# Designing a minibinder against a Streptomyces DUF1330 protein

The target was a DUF1330 domain-containing protein from Streptomyces, and the sequence used may represent just one of its domains.

Target sequence: MMRTSGLVPTPEQAAGLLAGEGSGEIVMVNLLKFSDRPEEYGRYEELVRERLADVGAELRWVGLVEHLVVGDPALDGWDAVALVAYPSKEAFTKMVTSGQYQEAAGYRDRGLAATVLLCCTGREGAR

Starting minibinder, 82 residues: RRRRLGSSSEDEFYERIRERRARRRAAEGITAEEEAEYYRRRRQSRGSWQAQLRYAILQALEQGLLTLEEVDRAGLLDFIRQ

The two are predicted to dock like this:
């Protein structure tokens, strides 16, 4: 029931992101499933563009999920994938805790049915 | 699939999303009205995104999953005190 608020981190997930030392570049991999108002997410994308630039982040790629080719059928149902690079975990947390992000977050929340956000680091020698 | 220039590419992207959502709804036997009611009720649950994040961090601290030093290192001490 309260898992429908899975648009924000749990305590364990917040700890996983924030614990330990800082980082170099990360890529946030977003899996997105849209609500009945996908255009609200479109508005979020417009508003967040400046917020990404403010912290040196870059939207690297966005794509529509066409098919689940391999995997548990229960994992089917994702609509889109977005890859966003941040110069560090701190850049990400600075963005999402800024006052200017709060309005954009409302649009994101109304546009999504569900999301997964994976904090990734690249292999040595990549970018 | 293939991108076009400008906002028309974004319009096409979201149009395809709406089409996919409509097919999913139909396959599950859910009317547009039933779906809208579900999301309307869900949106009435509250707490801004940042308030929920702050709560999650405070809970992680209380549960011993995160230390105050780690929060400080992340630059978030002022954020959690709001």
């Amino acid at each position: 029931m309260m898992r429908t608020s899975g648009l924000v981190p749990t305590p364990e997930q917040a700890a996983g992101l924030l614990a330990g030392e800082g980082s170099g570049e990360i890529v946030m991999v977003n899996l997105l499933k849209f609500s009945d108002r996908p255009e609200e997410y479109g508005r979020y994308e417009e508003l967040v563009r400046e917020r990404l630039a403010d912290v040196g982040a870059e939207l690297r790629w966005v794509g529509l999920v066409e098919h689940l080719v391999v995997g548990d059928p229960a994992l089917d149902g994702w609509d889109a994938v977005a890859l966003v690079a941040y110069p560090s975990k701190e850049a990400f947390t600075k963005m999402v805790t800024s006052g200017q992000y709060q309005e954009a977050a409302g649009y994101r929340d109304r546009g999504l049915a569900a999301t997964v956000l994976l904090c990734c680091t690249g292999r040595e020698g990549a970018r | 699939r293939r991108r076009r220039l400008g906002s028309s590419s974004e319009d096409e992207f979201y149009e395809r999303i709406r089409e996919r959502r409509a097919r999913r709804r139909a396959a599950e036997g859910i009317t547009a009205e039933e779906e809208a009611e579900y999301y309307r009720r869900r949106r009435q649950s509250r707490g801004s995104w940042q308030a929920q994040l702050r709560y999650a961090i405070l809970q992680a601290l209380e549960q011993g999953l995160l230390t105050l030093e780690e929060v400080d290192r992340a630059g978030l001490l002022d954020f959690i005190r709001q």

The site spanned several parts of the target. The binder's first helix lay against target F34, P38 and L64, and its second met the loop at S35–R37 and the region around R110 and A113. Its remaining helices covered target V8–A19 and the helical surface from T93 to A105.

All structures and outcomes here came from computation, with no affinity measured. Each step was made on the best design so far and compared with it.

## Step 1: E70N/A74M

E70N/A74M was expected to leave affinity about the same. In the binder's fourth helix, M74 reached target L18, K89 and E90, where alanine had made little contact. N70 still lay against target A19 but lost glutamate's hydrogen bond to the G20 backbone. Gain and loss may have cancelled, and the starting design was retained.

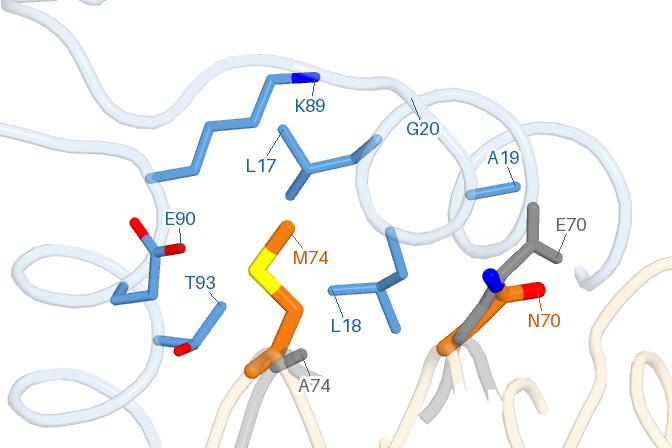
A74M and E70N near target L18, A19, G20, K89 and E90, with old side chains gray, new ones orange and target residues blue. Here and below, any dashes link polar atoms that lie close in one sampled model; the discussion ignores those that don't recur across predictions.

## Step 2: R43E

R43E made no appreciable difference to predicted affinity and was not kept. Arginine in the binder's second helix had formed a salt bridge with target D36 and hydrogen bonds to S35 and the R110 backbone, but sat near the like charge of R37. Glutamate gave up those bonds and paired with R37. With both charges on offer, this target loop apparently accommodated either sign.

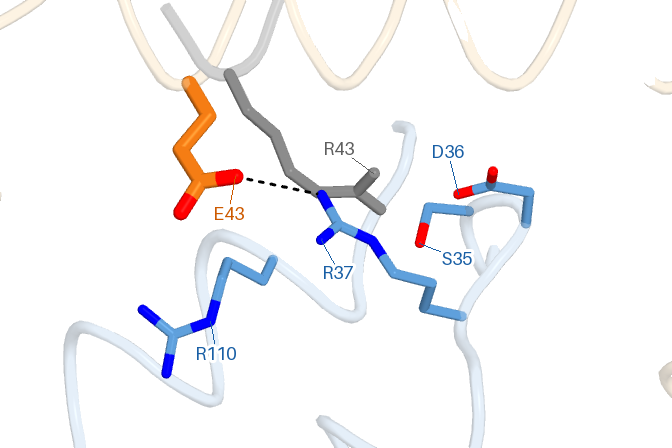
R43E beside target S35, D36, R37 and R110.

## Step 3: R24K/F79M

R24K/F79M was expected to reduce affinity and was dropped. K24 in the first helix preserved the salt bridge to target D79, whereas M79 in the fifth only grazed target T97, on which phenylalanine had rested. Binder W49 and Q50 also lost hydrogen bonds to the target backbone. Poorer packing at T97 was a plausible cause, though the pair could not establish it.

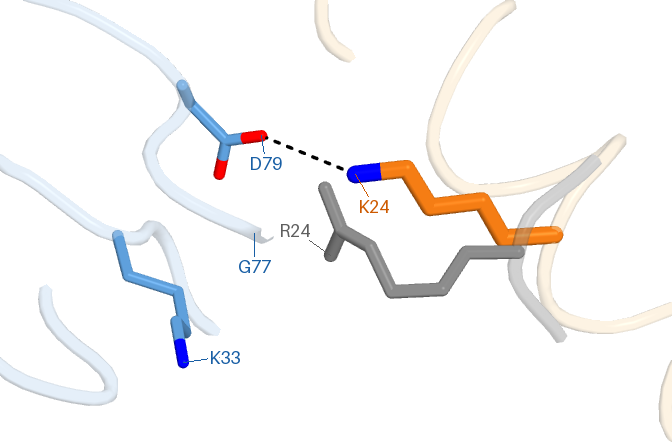
R24K near target K33, G77 and D79.

## Step 4: Q63M/L76Q

With Q63M/L76Q, expected affinity held steady. M63 in the third helix settled against target P11, which glutamine had only brushed. In the fifth helix, Q76 lost leucine's contact with target L18 but stayed against T93 and T97, hydrogen-bonding to the latter. Threonine offers both a methyl and a hydroxyl, which may explain why a polar neighbor fitted. Neither replacement was kept.

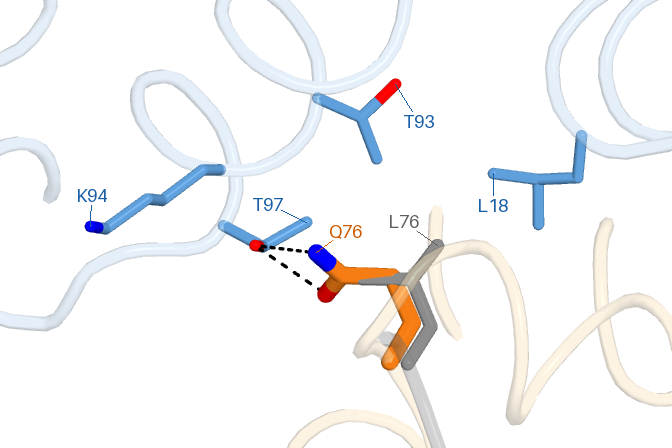
L76Q among target L18, T93, K94 and T97.

## Step 5: R20N/L66I

Lower affinity was expected from R20N/L66I, and the pair was set aside. Binder R20, in the first helix, had hydrogen-bonded to the backbone of target V65; the shorter asparagine hardly reached that loop. Binder I66, in a loop, covered target A15, L18 and A19 as leucine had. Lost reach at position 20 seemed the likelier explanation.

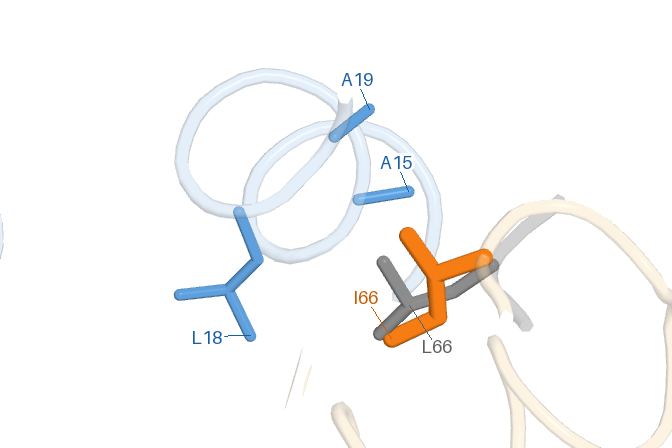
L66I with target A15, L18 and A19.

## Step 6: Y38N/A74D

Y38N/A74D was expected to reduce affinity, so it was discarded. In the second helix, tyrosine had only skimmed target T4, and asparagine found no lasting partner. D74, like alanine, made marginal contact with target L18, E90 and T93. A carboxylate near a leucine and a glutamate could be unfavorable, but the contacts gave no clear cause.

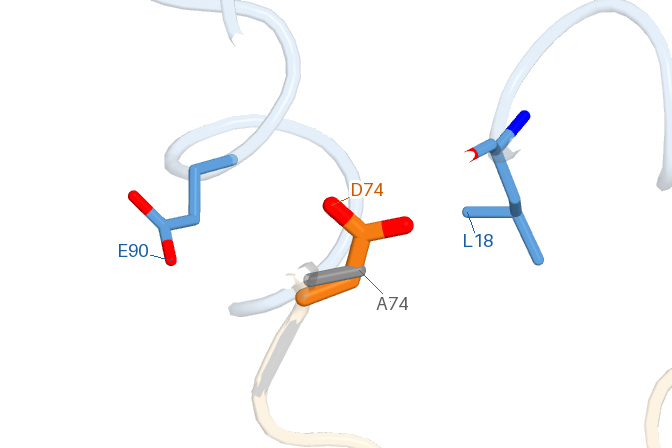
A74D near target L18 and E90.

## Step 7: R20Y

On its own, R20Y was expected to reduce affinity sharply. Tyrosine lost the hydrogen bond to the target V65 backbone and made no stable contact in exchange. Its rigid ring probably could not follow arginine's path into a region flanked by acidic target E66 and D79. Arginine stayed.

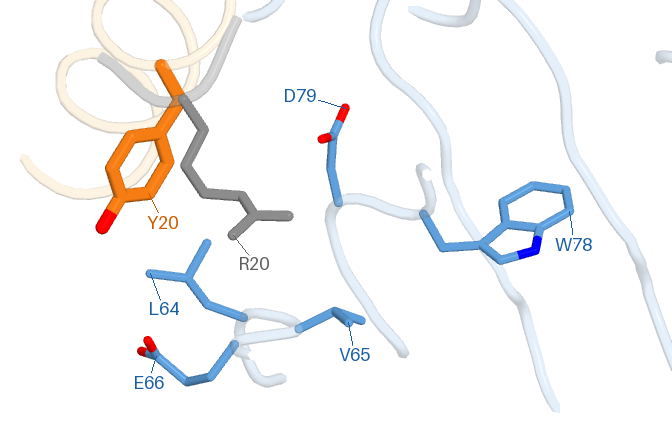
R20Y near target L64, V65, E66, W78 and D79.

## Step 8: E35V/R73M

A large reduction in affinity was expected for E35V/R73M, which was rejected. Binder E35, in the second helix, had lain against target D36, and binder R73, in the fourth, had hydrogen-bonded to the target G20 backbone. With both exposed charges replaced by nonpolar groups, the binder could not be placed reliably on the target, so no new contacts could explain the result.

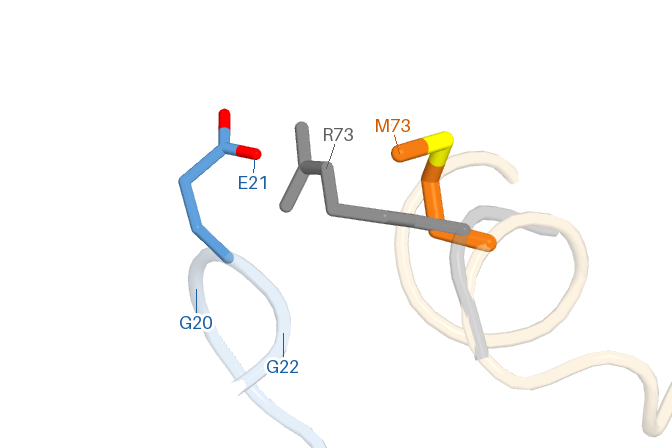
R73M beside target G20, E21 and G22.

## Step 9: R20K

R20K left expected affinity essentially unchanged. Lysine maintained the hydrogen bond to the target V65 backbone and also touched target D79. Set beside asparagine and tyrosine, this suggested that the position needed a long, flexible, positively charged donor. Lysine offered no advantage, so arginine remained.

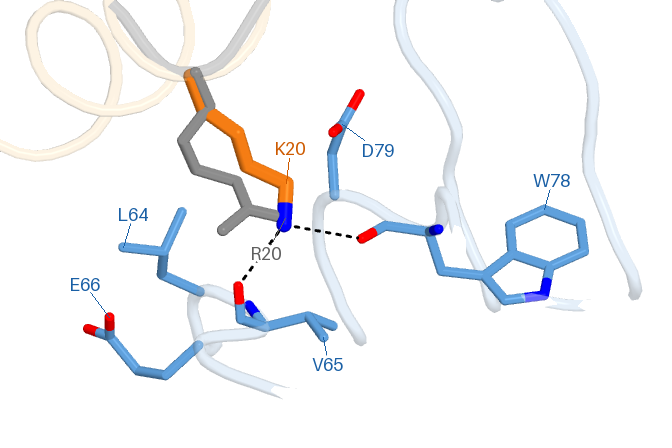
R20K near target L64, V65, E66, W78 and D79.

## Step 10: R73H

R73H was expected to be neutral for affinity and was not adopted. Histidine lost the hydrogen bond to the target G20 backbone and only brushed G20–G22 and E90. That bond therefore looked dispensable, and its loss alone was unlikely to explain step 8.

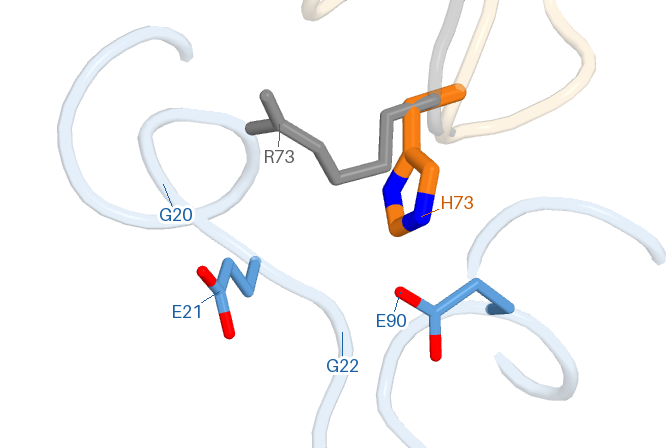
R73H near target G20, E21, G22 and E90.

## Step 11: R43Q/L66R

R43Q/L66R was expected to reduce affinity and went no further. Binder Q43 retained contact with target R110 but, unlike arginine or glutamate, formed no salt bridge. Binder R66 still covered target A15, L18 and A19 and added a hydrogen bond to the A15 backbone, while bringing charge onto a nonpolar patch. Either change could have been costly, and binder W49 also lost contact with target Y101 and A105.

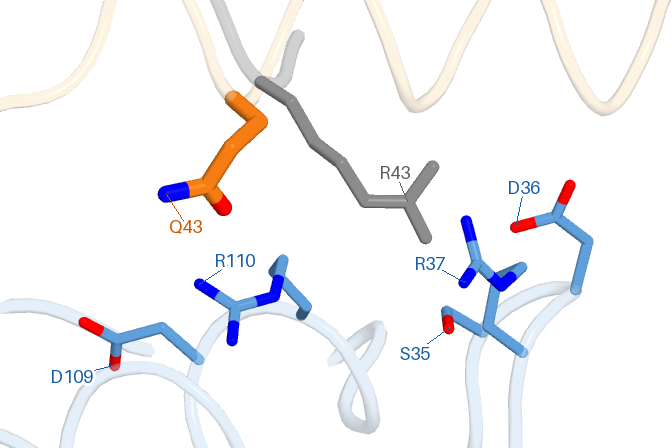
R43Q near target S35, D36, R37, D109 and R110.

## Step 12: R43E/A74G

No real shift in affinity was expected from R43E/A74G, and neither replacement was retained. Binder E43 again traded the salt bridge with target D36 for one with R37. G74 lost alanine's faint contact with target L18. Since R43E alone had been neutral, the alanine methyl apparently contributed little.

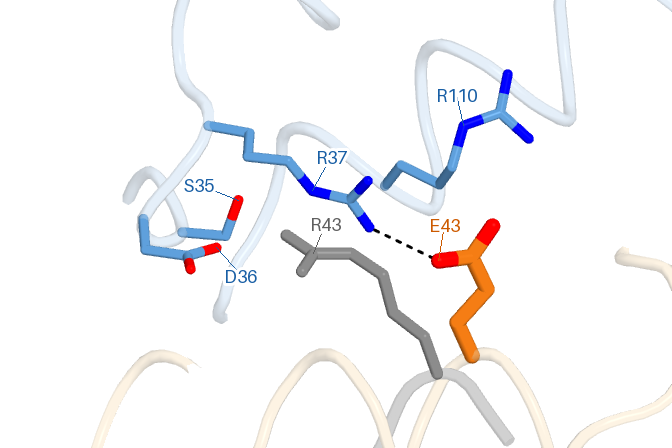
R43E with target S35, D36, R37 and R110.

## Step 13: F79S

The single replacement F79S was expected to reduce affinity. The small, polar serine scarcely reached target T97, which the ring had covered. This supported the reading of step 3 that bulky nonpolar packing mattered here, and phenylalanine stayed.

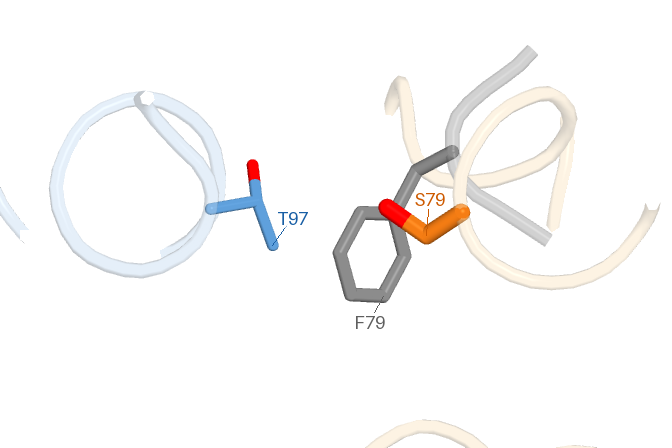
F79S opposite target T97.

## Step 14: Y14W

Y14W was expected to enhance affinity. Tyrosine in the first helix had rested on target F34, P38 and G42 and hydrogen-bonded to E45. Tryptophan gave up that bond, kept the packing and extended it to target Y41. Broader coverage of this largely nonpolar patch probably outweighed the polar contact. This became the best design so far.

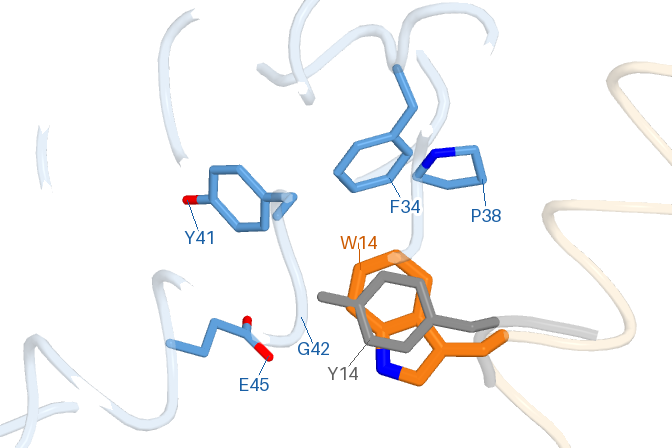
Y14W among target F34, P38, Y41, G42 and E45.

## Step 15: W49Y/A74F

Added to Y14W, W49Y/A74F was expected to enhance affinity further, and both replacements were carried forward. Y49 in the third helix met the same target residues as tryptophan: V8, V96, Y101 and A105. F74 packed against target L18, K89, E90 and T93, a surface alanine had left mostly open. Binder R46 also gained a salt bridge to target D109.

The ring at position 74 was an attractive explanation, but neither replacement was tested alone, and methionine had reached similar partners in step 1 without a net gain.

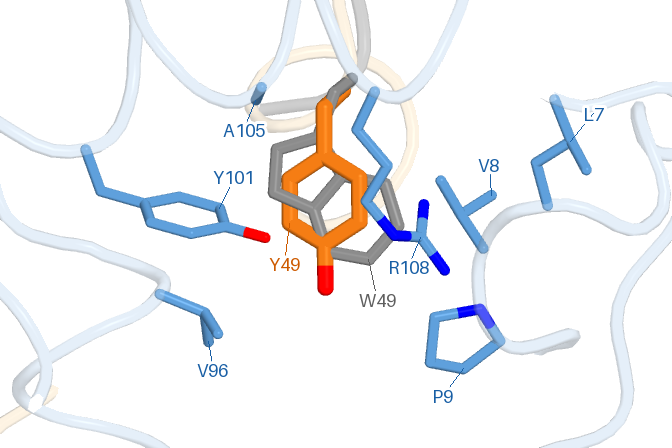
W49Y near target V8, V96, Y101 and A105.

## Step 16: E70H

Expected affinity was much the same after E70H, which was not kept. Like asparagine earlier, histidine stayed against target A19 and lost the hydrogen bond to the G20 backbone, again suggesting that bonds to this loop mattered little. Binder R46 also lost its salt bridge with target D109 at no evident cost.

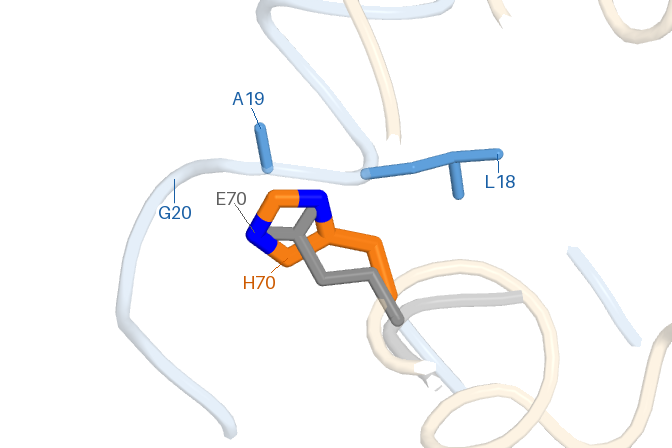
E70H beside target L18, A19 and G20.

## Step 17: R46K/F79H

R46K/F79H was expected to reduce affinity greatly and was rejected. In the loop before the third helix, K46 still touched target S5 but lost arginine's salt bridge and backbone hydrogen bond to D109. Binder H79 remained against target T97 with a smaller, more polar ring. Both could have contributed, though step 16 argued against blaming the salt bridge alone.

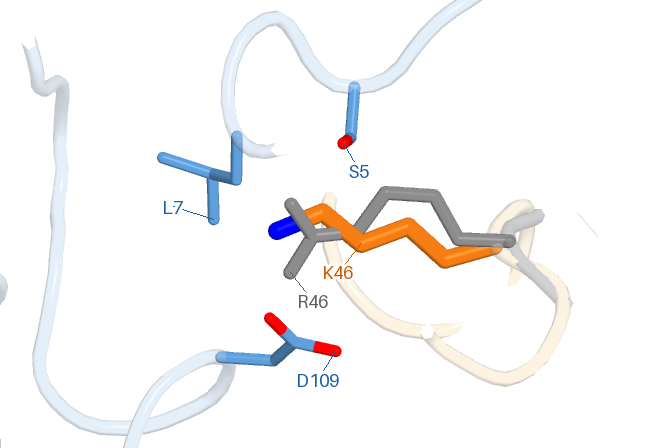
R46K near target S5, L7 and D109.

## Step 18: Y39M/R43V

For Y39M/R43V the expectation was reduced affinity, and the pair was dropped. In the second helix, M39 kept contact with target S35 and A113 but lost D36. V43 gave up all of arginine's interactions and merely grazed target D109. Two nonpolar side chains probably suited this charged surface poorly.

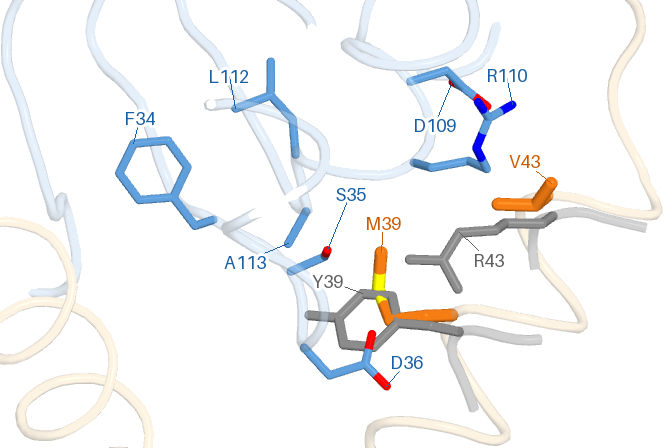
Y39M and R43V near target S35, D36, D109, R110 and A113.

## Step 19: Y39H/G47P

Y39H/G47P was expected to enhance affinity, and both replacements were kept. Binder H39 met target S35, D36 and A113, just as tyrosine had. Neither glycine nor proline at binder position 47 made steady target contact, but neighboring S48 gained a hydrogen bond to target Q102 and R46 packed against target D109. Proline may have stiffened the loop favorably, although its effect could not be separated from histidine's.

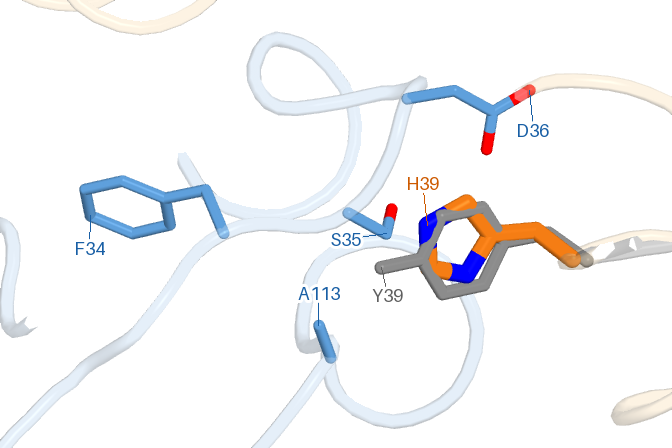
Y39H near target F34, S35, D36 and A113.

## The best design overall

The best design carried Y14W/Y39H/G47P/W49Y/A74F. Its interface was predicted with confidence, and its expected affinity was far above that of the start.

Final sequence: RRRRLGSSSEDEFWERIRERRARRRAAEGITAEEEAEYHRRRRQSRPSYQAQLRYAILQALEQGLLTLEEVDRFGLLDFIRQ

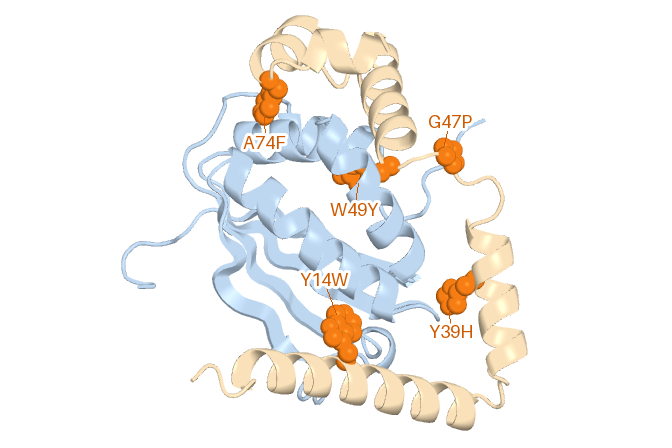
The whole final complex, with the target pale blue, the binder pale orange and side chains that differ from the start as orange spheres.

## What this target wants from a binder

The predictions favored aromatic coverage of exposed nonpolar surface. The clearest cases were tryptophan at binder position 14, over target F34, P38, Y41 and G42, and phenylalanine at binder position 79, on target T97. Binder F74 against target L18 and T93, and binder Y49 between target V8 and Y101, were favored as a pair. Binder F13 and I17 on target L64, and binder L66 on target A15–A19, supplied further packing.

Among polar positions, the predictions favored arginine or lysine at binder position 20, within reach of target V65 and D79. Binder position 43 accepted either arginine or glutamate opposite target D36 and R37. The favored design also held binder R46 beside target D109, with H39 and P47 introduced together. Hydrogen bonds from binder positions 70 and 73 to target G20 each appeared optional.

The firmest things to avoid were tyrosine at binder position 20 and serine at 79. Paired replacements also cautioned against methionine or histidine at 79, an uncharged residue at 43, asparagine at 20, aspartate at 74, changes to L66, and nonpolar residues at 35 and 73 together.